Client: The target is RNA 2',3'-cyclic phosphodiesterase from Calditerrivibrio nitroreducens: MRSFIALDLKEDNKKSILNYVSGFRGILVGKFIPESQLHSTLFFFEDFKGNLNDLKAFFKEVAFSPFDLEITGFDYFSFKDNPTILFLKYKTQRLYDYYKHLKDFLDRYKISYDKKPFKEHITVCRIKKVDDLDLFRRRILSANETFFPVTITVPSISFYRSKLMSSGPVYEKLFSLGGV

The starting minibinder is: MLSKEVEEAIRDLQLFVQGAQGIDGPGDGFGLNALEKILRVFEENPDVELDEETKKAIEILREFLRKNQ

Backbone model:
């Protein structure tokens, strides 16, 4: 099962993020993340092979409290010197306790996940093309000075199934930390 | 010289591989129809010379589609 564990975002914060991103639509070609799919991935499973009942029981046992994160600005990942992912950076201290508990559970039960180093980020666009890299970098700097930092509240951390449909992926929330 | 259609398919393929490999989580942004179209572009353009990375990416896509039937 293709799946992931992610920080959820409140609806108003998703709308604000789309507003911050709007200035990039004229200067890059890509797949902008729709409002309904905005999240911050903690763990990704290409094919989750674990016991879902055990994972759900673990999620129910973890005491969860909503916590703040500070969005600090846009940045981007590259592949072979081409920008590929536009994302928002953030800072938070409280996430690391949840991340560690989740990681310890996954490792103890030998559940395979993507091993790339964890980075605090919210993907906002998967970039196909940037025609003017200097303009793109200047737009990032300008947006960062204009809109950030901004504090938002994380309401939940959830396990999702990703279903591949004819027109795109559909994300189904299965359960959240604290048993909701 | 690559056609616009082949160039777009290569960019879409690179974007897909990043999502499939979990570089940025689950959101590859492609549906089955779009992924099958990428493969069809390469099948309809067999004379295009592809580098080894692109060939590997095509195989990742084929395996992904096979798993997600």
């Amino acid at each position: 099962m293709r799946s992931f564990i992610a920080l959820d975002l409140k609806e108003d914060n998703k709308k604000s993020i789309l507003n911050y991103v709007s200035g990039f639509r004229g200067i890059l070609v890509g797949k902008f993340i729709p409002e309904s799919q905005l999240h911050s991935t903690l763990f990704f499973f290409e094919d989750f092979k674990g016991n879902l009942n055990d994972l759900k029981a673990f999620f129910k046992e973890v005491a969860f409290s909503p916590f703040d994160l500070e969005i600090t600005g846009f940045d981007y990942f590259s592949f072979k010197d081409n920008p590929t992912i536009l994302f928002l950076k953030y800072k938070t201290q409280r996430l690391y306790d949840y991340y560690k508990h989740l990681k310890d559970f996954l490792d103890r039960y030998k559940i395979s996940y993507d091993k790339k180093p964890f980075k605090e980020h919210i993907t906002v666009c998967r970039i196909k093309k940037v025609d003017d890299l200097d303009l793109f970098r200047r737009r990032i700097l300008s947006a960062n000075e204009t809109f950030f930092p901004v504090t938002i509240t994380v309401p939940s951390i959830s396990f999702y199934r990703s279903k591949l449909m004819s027109s795109g992926p559909v994300y189904e929330k299965l359960f959240s930390l604290g048993g909701v | 010289m690559l056609s616009k259609e082949v160039e777009e398919a290569i960019r879409d393929l690179q974007l897909f591989v990043q999502g499939a490999q979990g570089i940025d989580g689950p959101g590859d942004g492609f549906g089955l129809n779009a992924l099958e179209k990428i493969l069809r572009v390469f099948e309809e353009n067999p004379d295009v010379e592809l580098d080894e990375e692109t060939k590997k990416a095509i195989e990742i896509l084929r395996e992904f589609l096979r798993k997600n039937q």

Consultant: Every structure and effect here is predicted, and none rests on measured binding.

Client: Is D12S+L15A+A20S, in the binder's first helix, a gain-of-affinity combination?

Consultant: No, predicted affinity is essentially unchanged. Neither version docks convincingly, so the starting design remains our template.

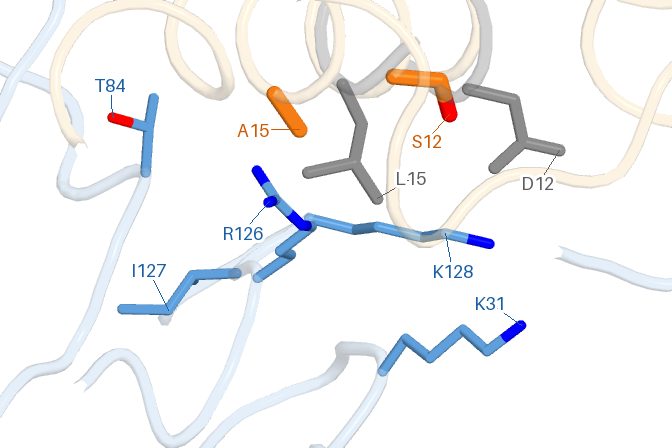
L15A and D12S near target Thr84, Ile127 and Lys128, with old side chains gray, new ones orange and target residues blue. In every panel, a dashed line is a polar contact in that particular model; the text goes by what most predictions agree on, which may be fewer bonds.

Client: Would you expect D24W+G31H+N68V to loosen the binder's hold?

Consultant: Yes, the modelled hold loosens. All three are loop positions, but without a reliable pose, contacts cannot explain why.

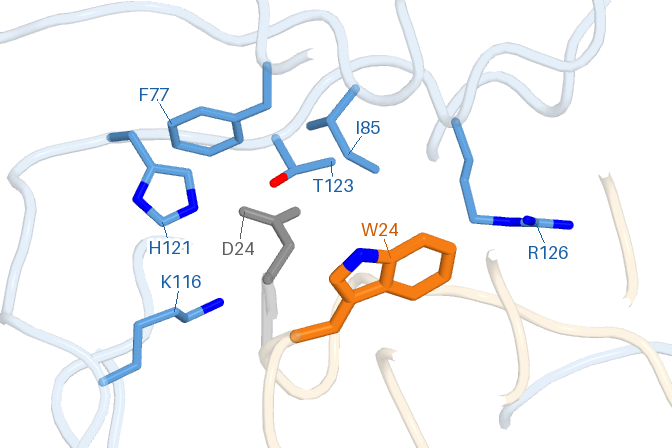
D24W near target His121, Thr123 and Arg126.

Client: The loop mutation G25P would impair recognition. True?

Consultant: Not true; predicted recognition stays steady. Proline restricts the backbone, yet the binder's placement remains uncertain.

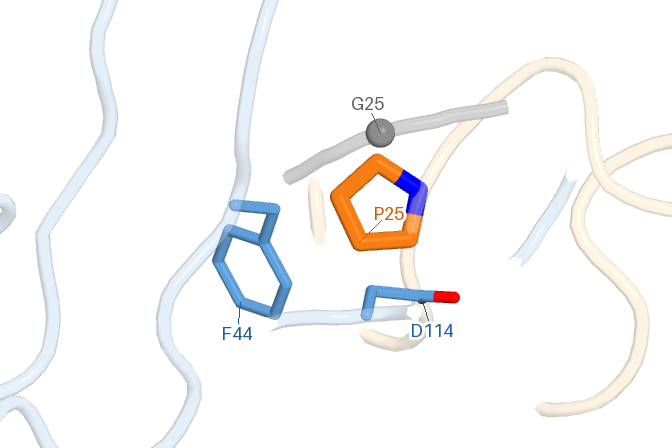
G25P near target Phe44 and Asp114, with the old binder overlaid on the new pose.

Client: If we introduced Q18A+P26D+L32K, should the binder improve?

Consultant: No, expect no meaningful change. Altering the first helix, loop and second helix together still yields no dependable pose.

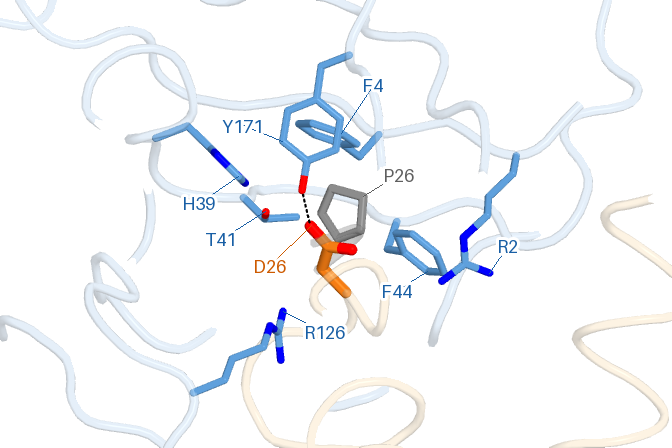
P26D near target Arg2, Arg126 and Tyr171.

Client: Is D28H a gain-of-affinity mutation?

Consultant: No, it reduces predicted affinity. The binder's loop loses a negative charge, though no partner for it can be identified yet.

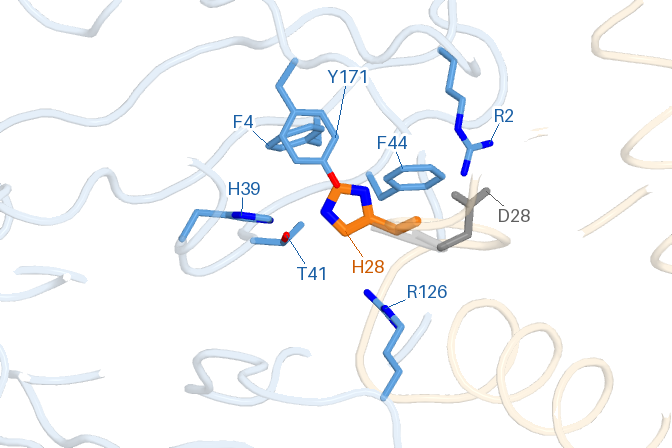
D28H near target Arg2, Phe44 and Arg126.

Client: Would D12P+D28N+F30Y loosen the hold?

Consultant: Yes, in the prediction it does. Two acids disappear and proline enters the first helix, but with docking unresolved, the cause is unclear.

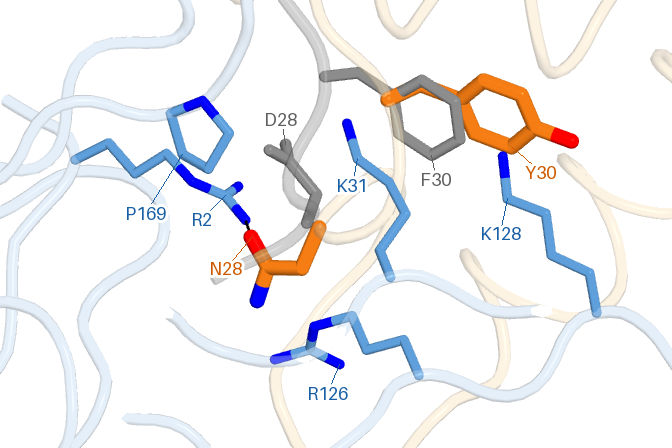
D28N and F30Y near target Arg2, Arg126 and Pro169.

Client: G19A+G27N+E53R would impair recognition. True?

Consultant: True, predicted recognition suffers. The first helix and loop each lose a glycine, and a third-helix charge reverses. Again, there are no trustworthy contacts to interpret.

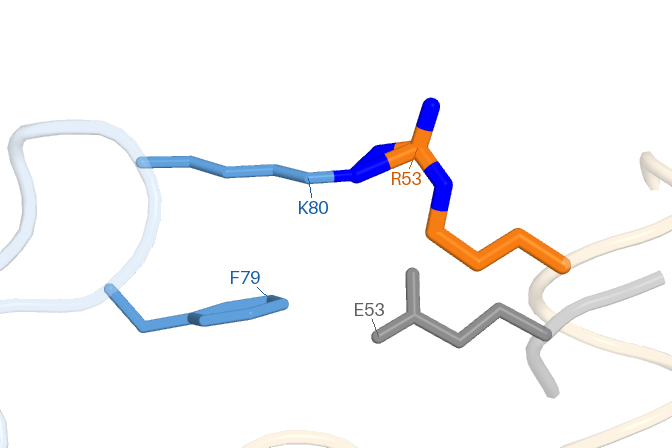
E53R near target Phe79 and Lys80.

Client: Should we expect A20G+Q21E+P26Y to improve the binder?

Consultant: Yes, improvement is expected, and this becomes the template. A credible pose emerges, with the binder's loop residue Tyr26 against target Lys128. Its Gly20 and Glu21, in the first helix, make no lasting contact. An aromatic ring suits lysine's long hydrocarbon stem, but the three mutations share the credit.

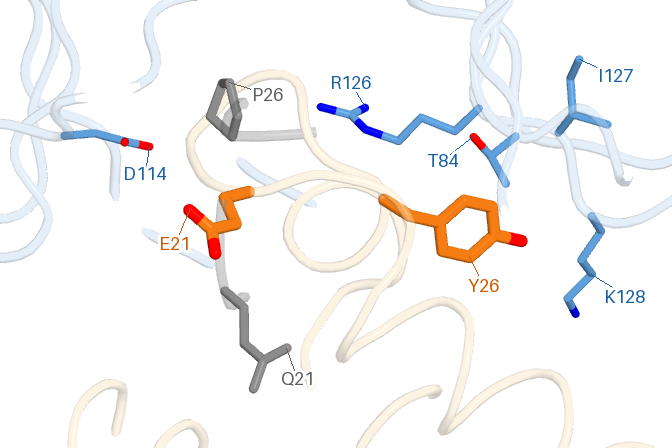
P26Y and Q21E near target Asp114, Arg126 and Lys128, with the old binder overlaid on the new pose.

Client: Is D28F+L32M+F64V a gain-of-affinity combination?

Consultant: No, predicted affinity falls sharply, and the pose becomes unreliable. In the template, binder Asp28 forms a salt bridge with target Arg2, which phenylalanine cannot do. Binder Leu32 rests on target Leu164 and Met165, and third-helix Phe64 on target Arg2 and Leu164. Any of these changes could be responsible.

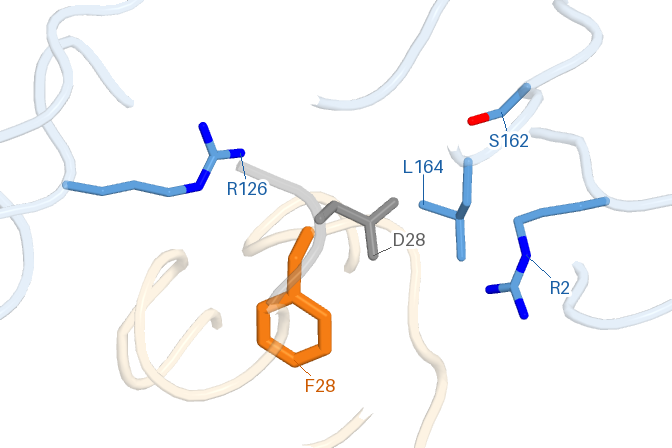
D28F near target Arg2, Arg126 and Leu164.

Client: Would G22V+D28F+L32M loosen the hold?

Consultant: Yes, the computed hold weakens and no clear pose survives. Binder Gly22, in the first helix, only grazed target Arg2 and Phe44. D28F+L32M is common to both setbacks, which casts suspicion on that pair without separating them.

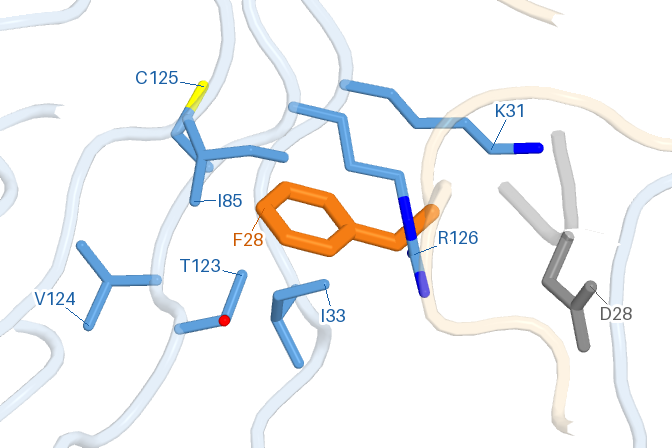
D28F near target Thr123 and Arg126, with the variant overlaid on the earlier pose.

Client: G22V+I23G+N33D would impair recognition. True?

Consultant: Not true; predicted recognition improves, giving a new template with a shifted pose. Binder Val22 now sits against target Phe77 and Ile85, a good hydrophobic match. In the binder's loop, Gly23 gives up isoleucine's packing on target Phe4, Thr41, Phe44 and Tyr171, while second-helix Asp33 keeps asparagine's backbone hydrogen bond with target Ser166.

Elsewhere, binder Arg11 gains hydrogen bonds to the backbone of target Pro83 and Ile127, and binder Leu15 meets Ile127, although the salt bridge to target Arg2 goes. No single mutation can be credited.

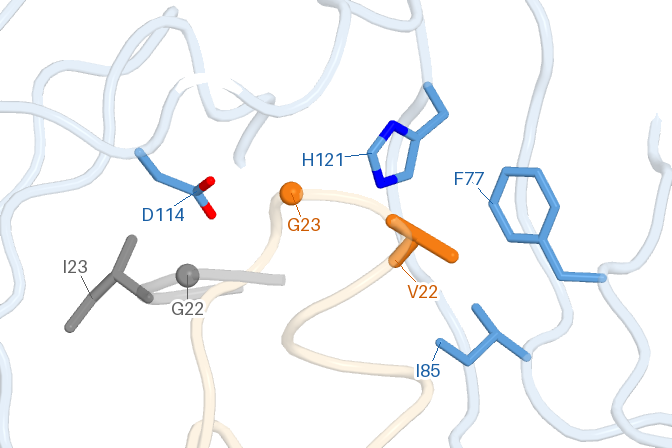
I23G and G22V near target Phe77, Ile85 and Asp114, with the old binder overlaid on the new pose.

Client: If we introduced F64V alone, should the binder improve?

Consultant: Yes, a large improvement is expected, and we carry it forward. Binder Phe64 pressed on target Arg2 and Leu164, whereas valine only brushes them and Glu46. Binder Asn68 now reaches target Leu164, and binder Tyr26 hydrogen-bonds to target Lys116, though binder Asp51 loses its salt bridge with target Lys80. Perhaps the ring was too bulky for close seating. The earlier combination containing F64V, on a different template, showed none of this benefit.

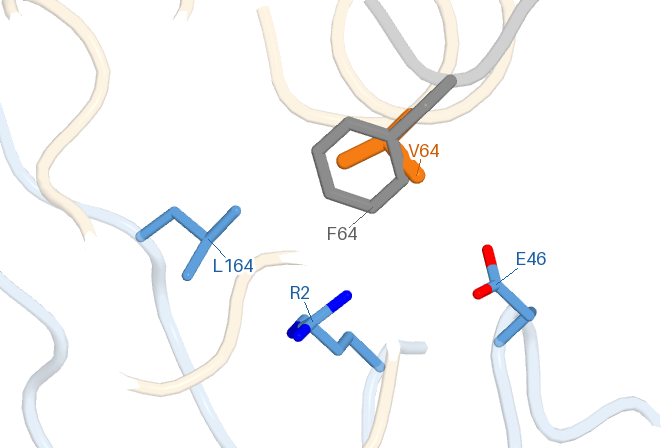
F64V near target Arg2, Glu46 and Leu164.

Client: Is D12N+F30R+E53I a gain-of-affinity combination?

Consultant: No, predicted affinity drops steeply, and docking becomes uncertain. Binder Asp12 and Glu53 formed salt bridges with target Lys128 and Lys80, respectively, while binder Phe30 lay lightly against target Leu164, Gly168 and Pro169. Removing two acids and adding arginine plausibly suits this lysine-bearing surface poorly.

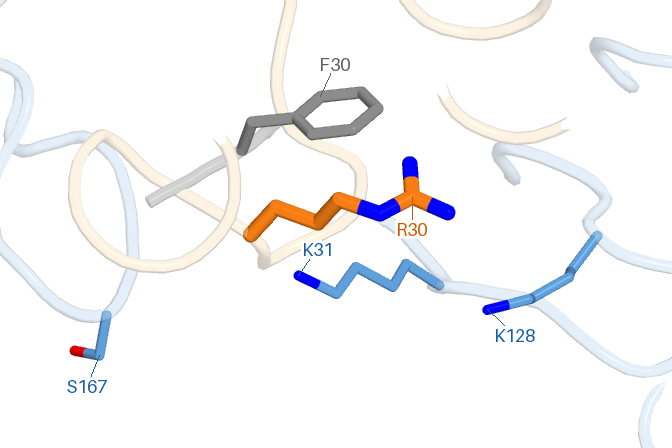
F30R near target Lys31, Lys128 and Ser167, with the variant overlaid on the earlier pose.

Client: Would R11W+F30Y+D33I loosen the hold?

Consultant: Yes, the modelled hold loosens. In the binder's first helix, Arg11 hydrogen-bonded to the backbone of target Pro83, Ile127 and Lys128. Tryptophan keeps only the Lys128 bond, leaning instead on target Phe79, Asn82 and Thr84, and binder Gln18 loses its bond to Thr84. Binder Tyr30 remains peripheral and Ile33 retains the target Ser166 contacts, so the lost hydrogen bonds are the likeliest cause.

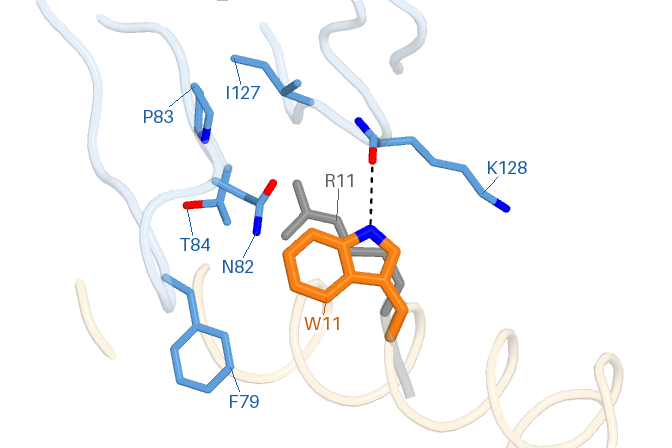
R11W near target Phe79, Pro83, Ile127 and Lys128.

Client: L32Q, in the second helix, would impair recognition. True?

Consultant: True, predicted recognition is impaired. Binder Leu32 packed against target Leu164 and Met165 and made backbone hydrogen bonds with Met165 and Ser166. Glutamine keeps only the Met165 bond, and new contacts elsewhere do not compensate. A polar amide is probably a poor partner for that greasy patch.

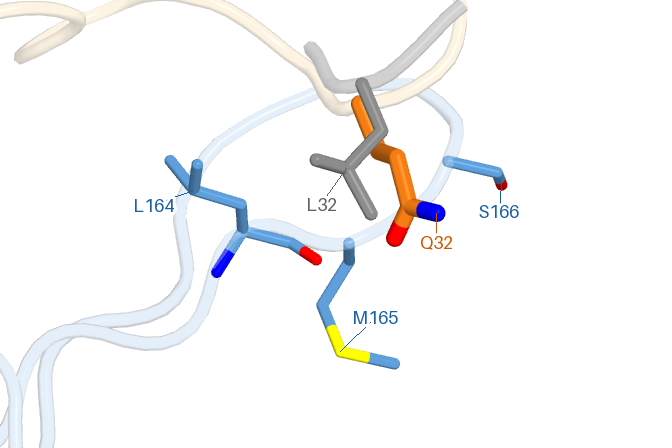
L32Q near target Leu164, Met165 and Ser166.

Client: Should we expect Y26H to improve the binder?

Consultant: No, expect a large decline. Histidine keeps the backbone hydrogen bond to target Arg2, but trades tyrosine's bond to target Lys116 for bonding and packing with target Glu46. Binder Leu15 also slips from target Ile127 and Lys128 onto Arg126. Tyrosine's longer reach may keep both loop and helix in position.

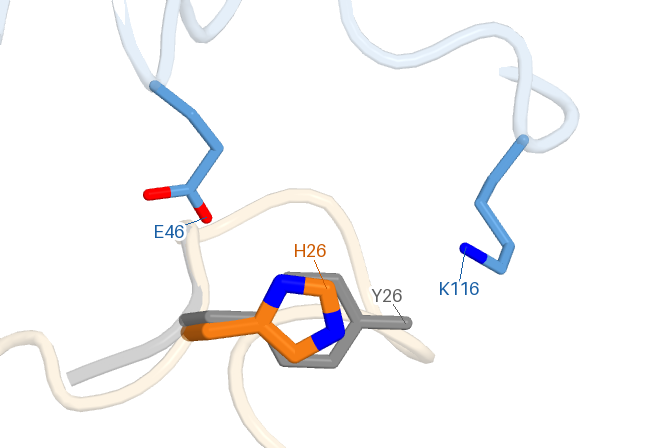
Y26H near target Glu46 and Lys116.

Client: Is R11T a gain-of-affinity mutation?

Consultant: No, it reduces predicted affinity. Threonine simply rests against target Lys128, and arginine's hydrogen bonds to the target backbone vanish. As with tryptophan, the replacement seems unable to match a long side chain that donates hydrogen bonds in several directions.

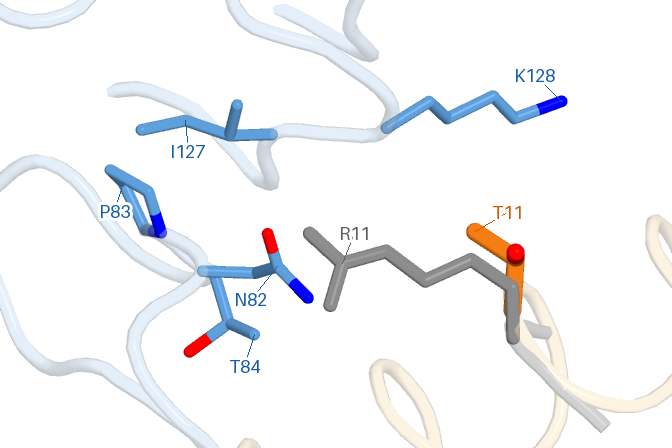
R11T near target Pro83, Ile127 and Lys128.

Client: Would L15A+Q18A+V22G loosen the hold?

Consultant: Yes, the predicted hold loosens greatly. All three trim one face of the first helix. Binder Ala15 scarcely reaches target Thr84 and Ile127, which leucine covered. Binder Ala18 still touches Thr84 but loses glutamine's hydrogen bond to it and packing on target Phe79. Binder Gly22 gains a backbone bond to target His121 but abandons Phe77 and Ile85. Binder Arg11 lets go too, suggesting that these side chains together seat the helix.

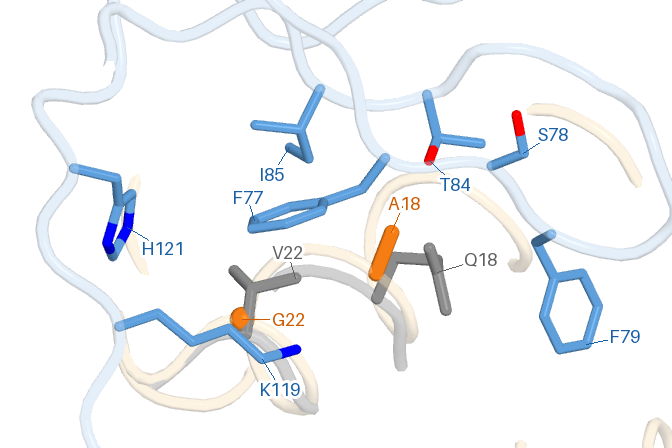
Q18A and V22G near target Phe77, Phe79, Thr84 and Ile85.

Client: Which design comes out best?

Consultant: The template carrying A20G+Q21E+G22V+I23G+P26Y+N33D+F64V, which is predicted to bind far better than the start and has a confidently modelled interface: MLSKEVEEAIRDLQLFVQGGEVGDGYGDGFGLDALEKILRVFEENPDVELDEETKKAIEILREVLRKNQ

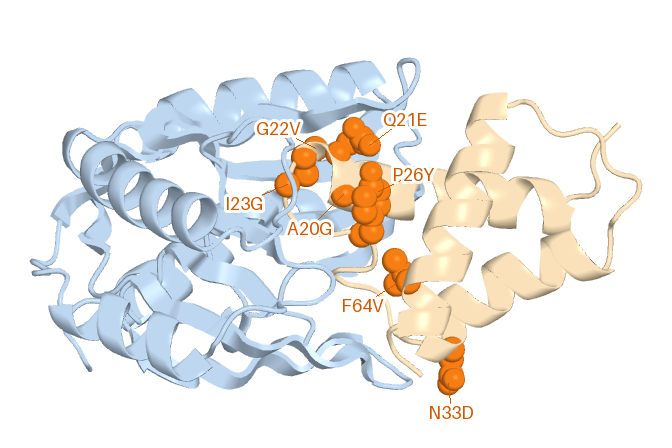
The final complex, with the target pale blue, the binder pale orange and side chains that differ from the start as orange spheres.

Client: What does this target want from a binder?

Consultant: The predictions favor a first helix with Arg11 bonding to the target backbone, hydrophobic Leu15 and Val22 against the target's Ile127 and Phe77/Ile85 patches, and Gln18 bonding to target Thr84. They also favor binder Tyr26 reaching target Lys116, Leu32 on target Leu164 and Met165, and a compact valine at binder position 64. Positions 11, 26, 32 and 64 have the clearest support, since each was mutated alone.

Acids complement the target's positive charges in the model: binder Asp12 pairs with target Lys128, Glu21 with Lys116, Glu53 with Lys80, and Asp24 and Asp28 with Arg126. The predictions argue against stripping those acids, trimming the first helix's contact face, replacing binder Arg11 or Tyr26, making position 32 polar, or restoring phenylalanine at 64.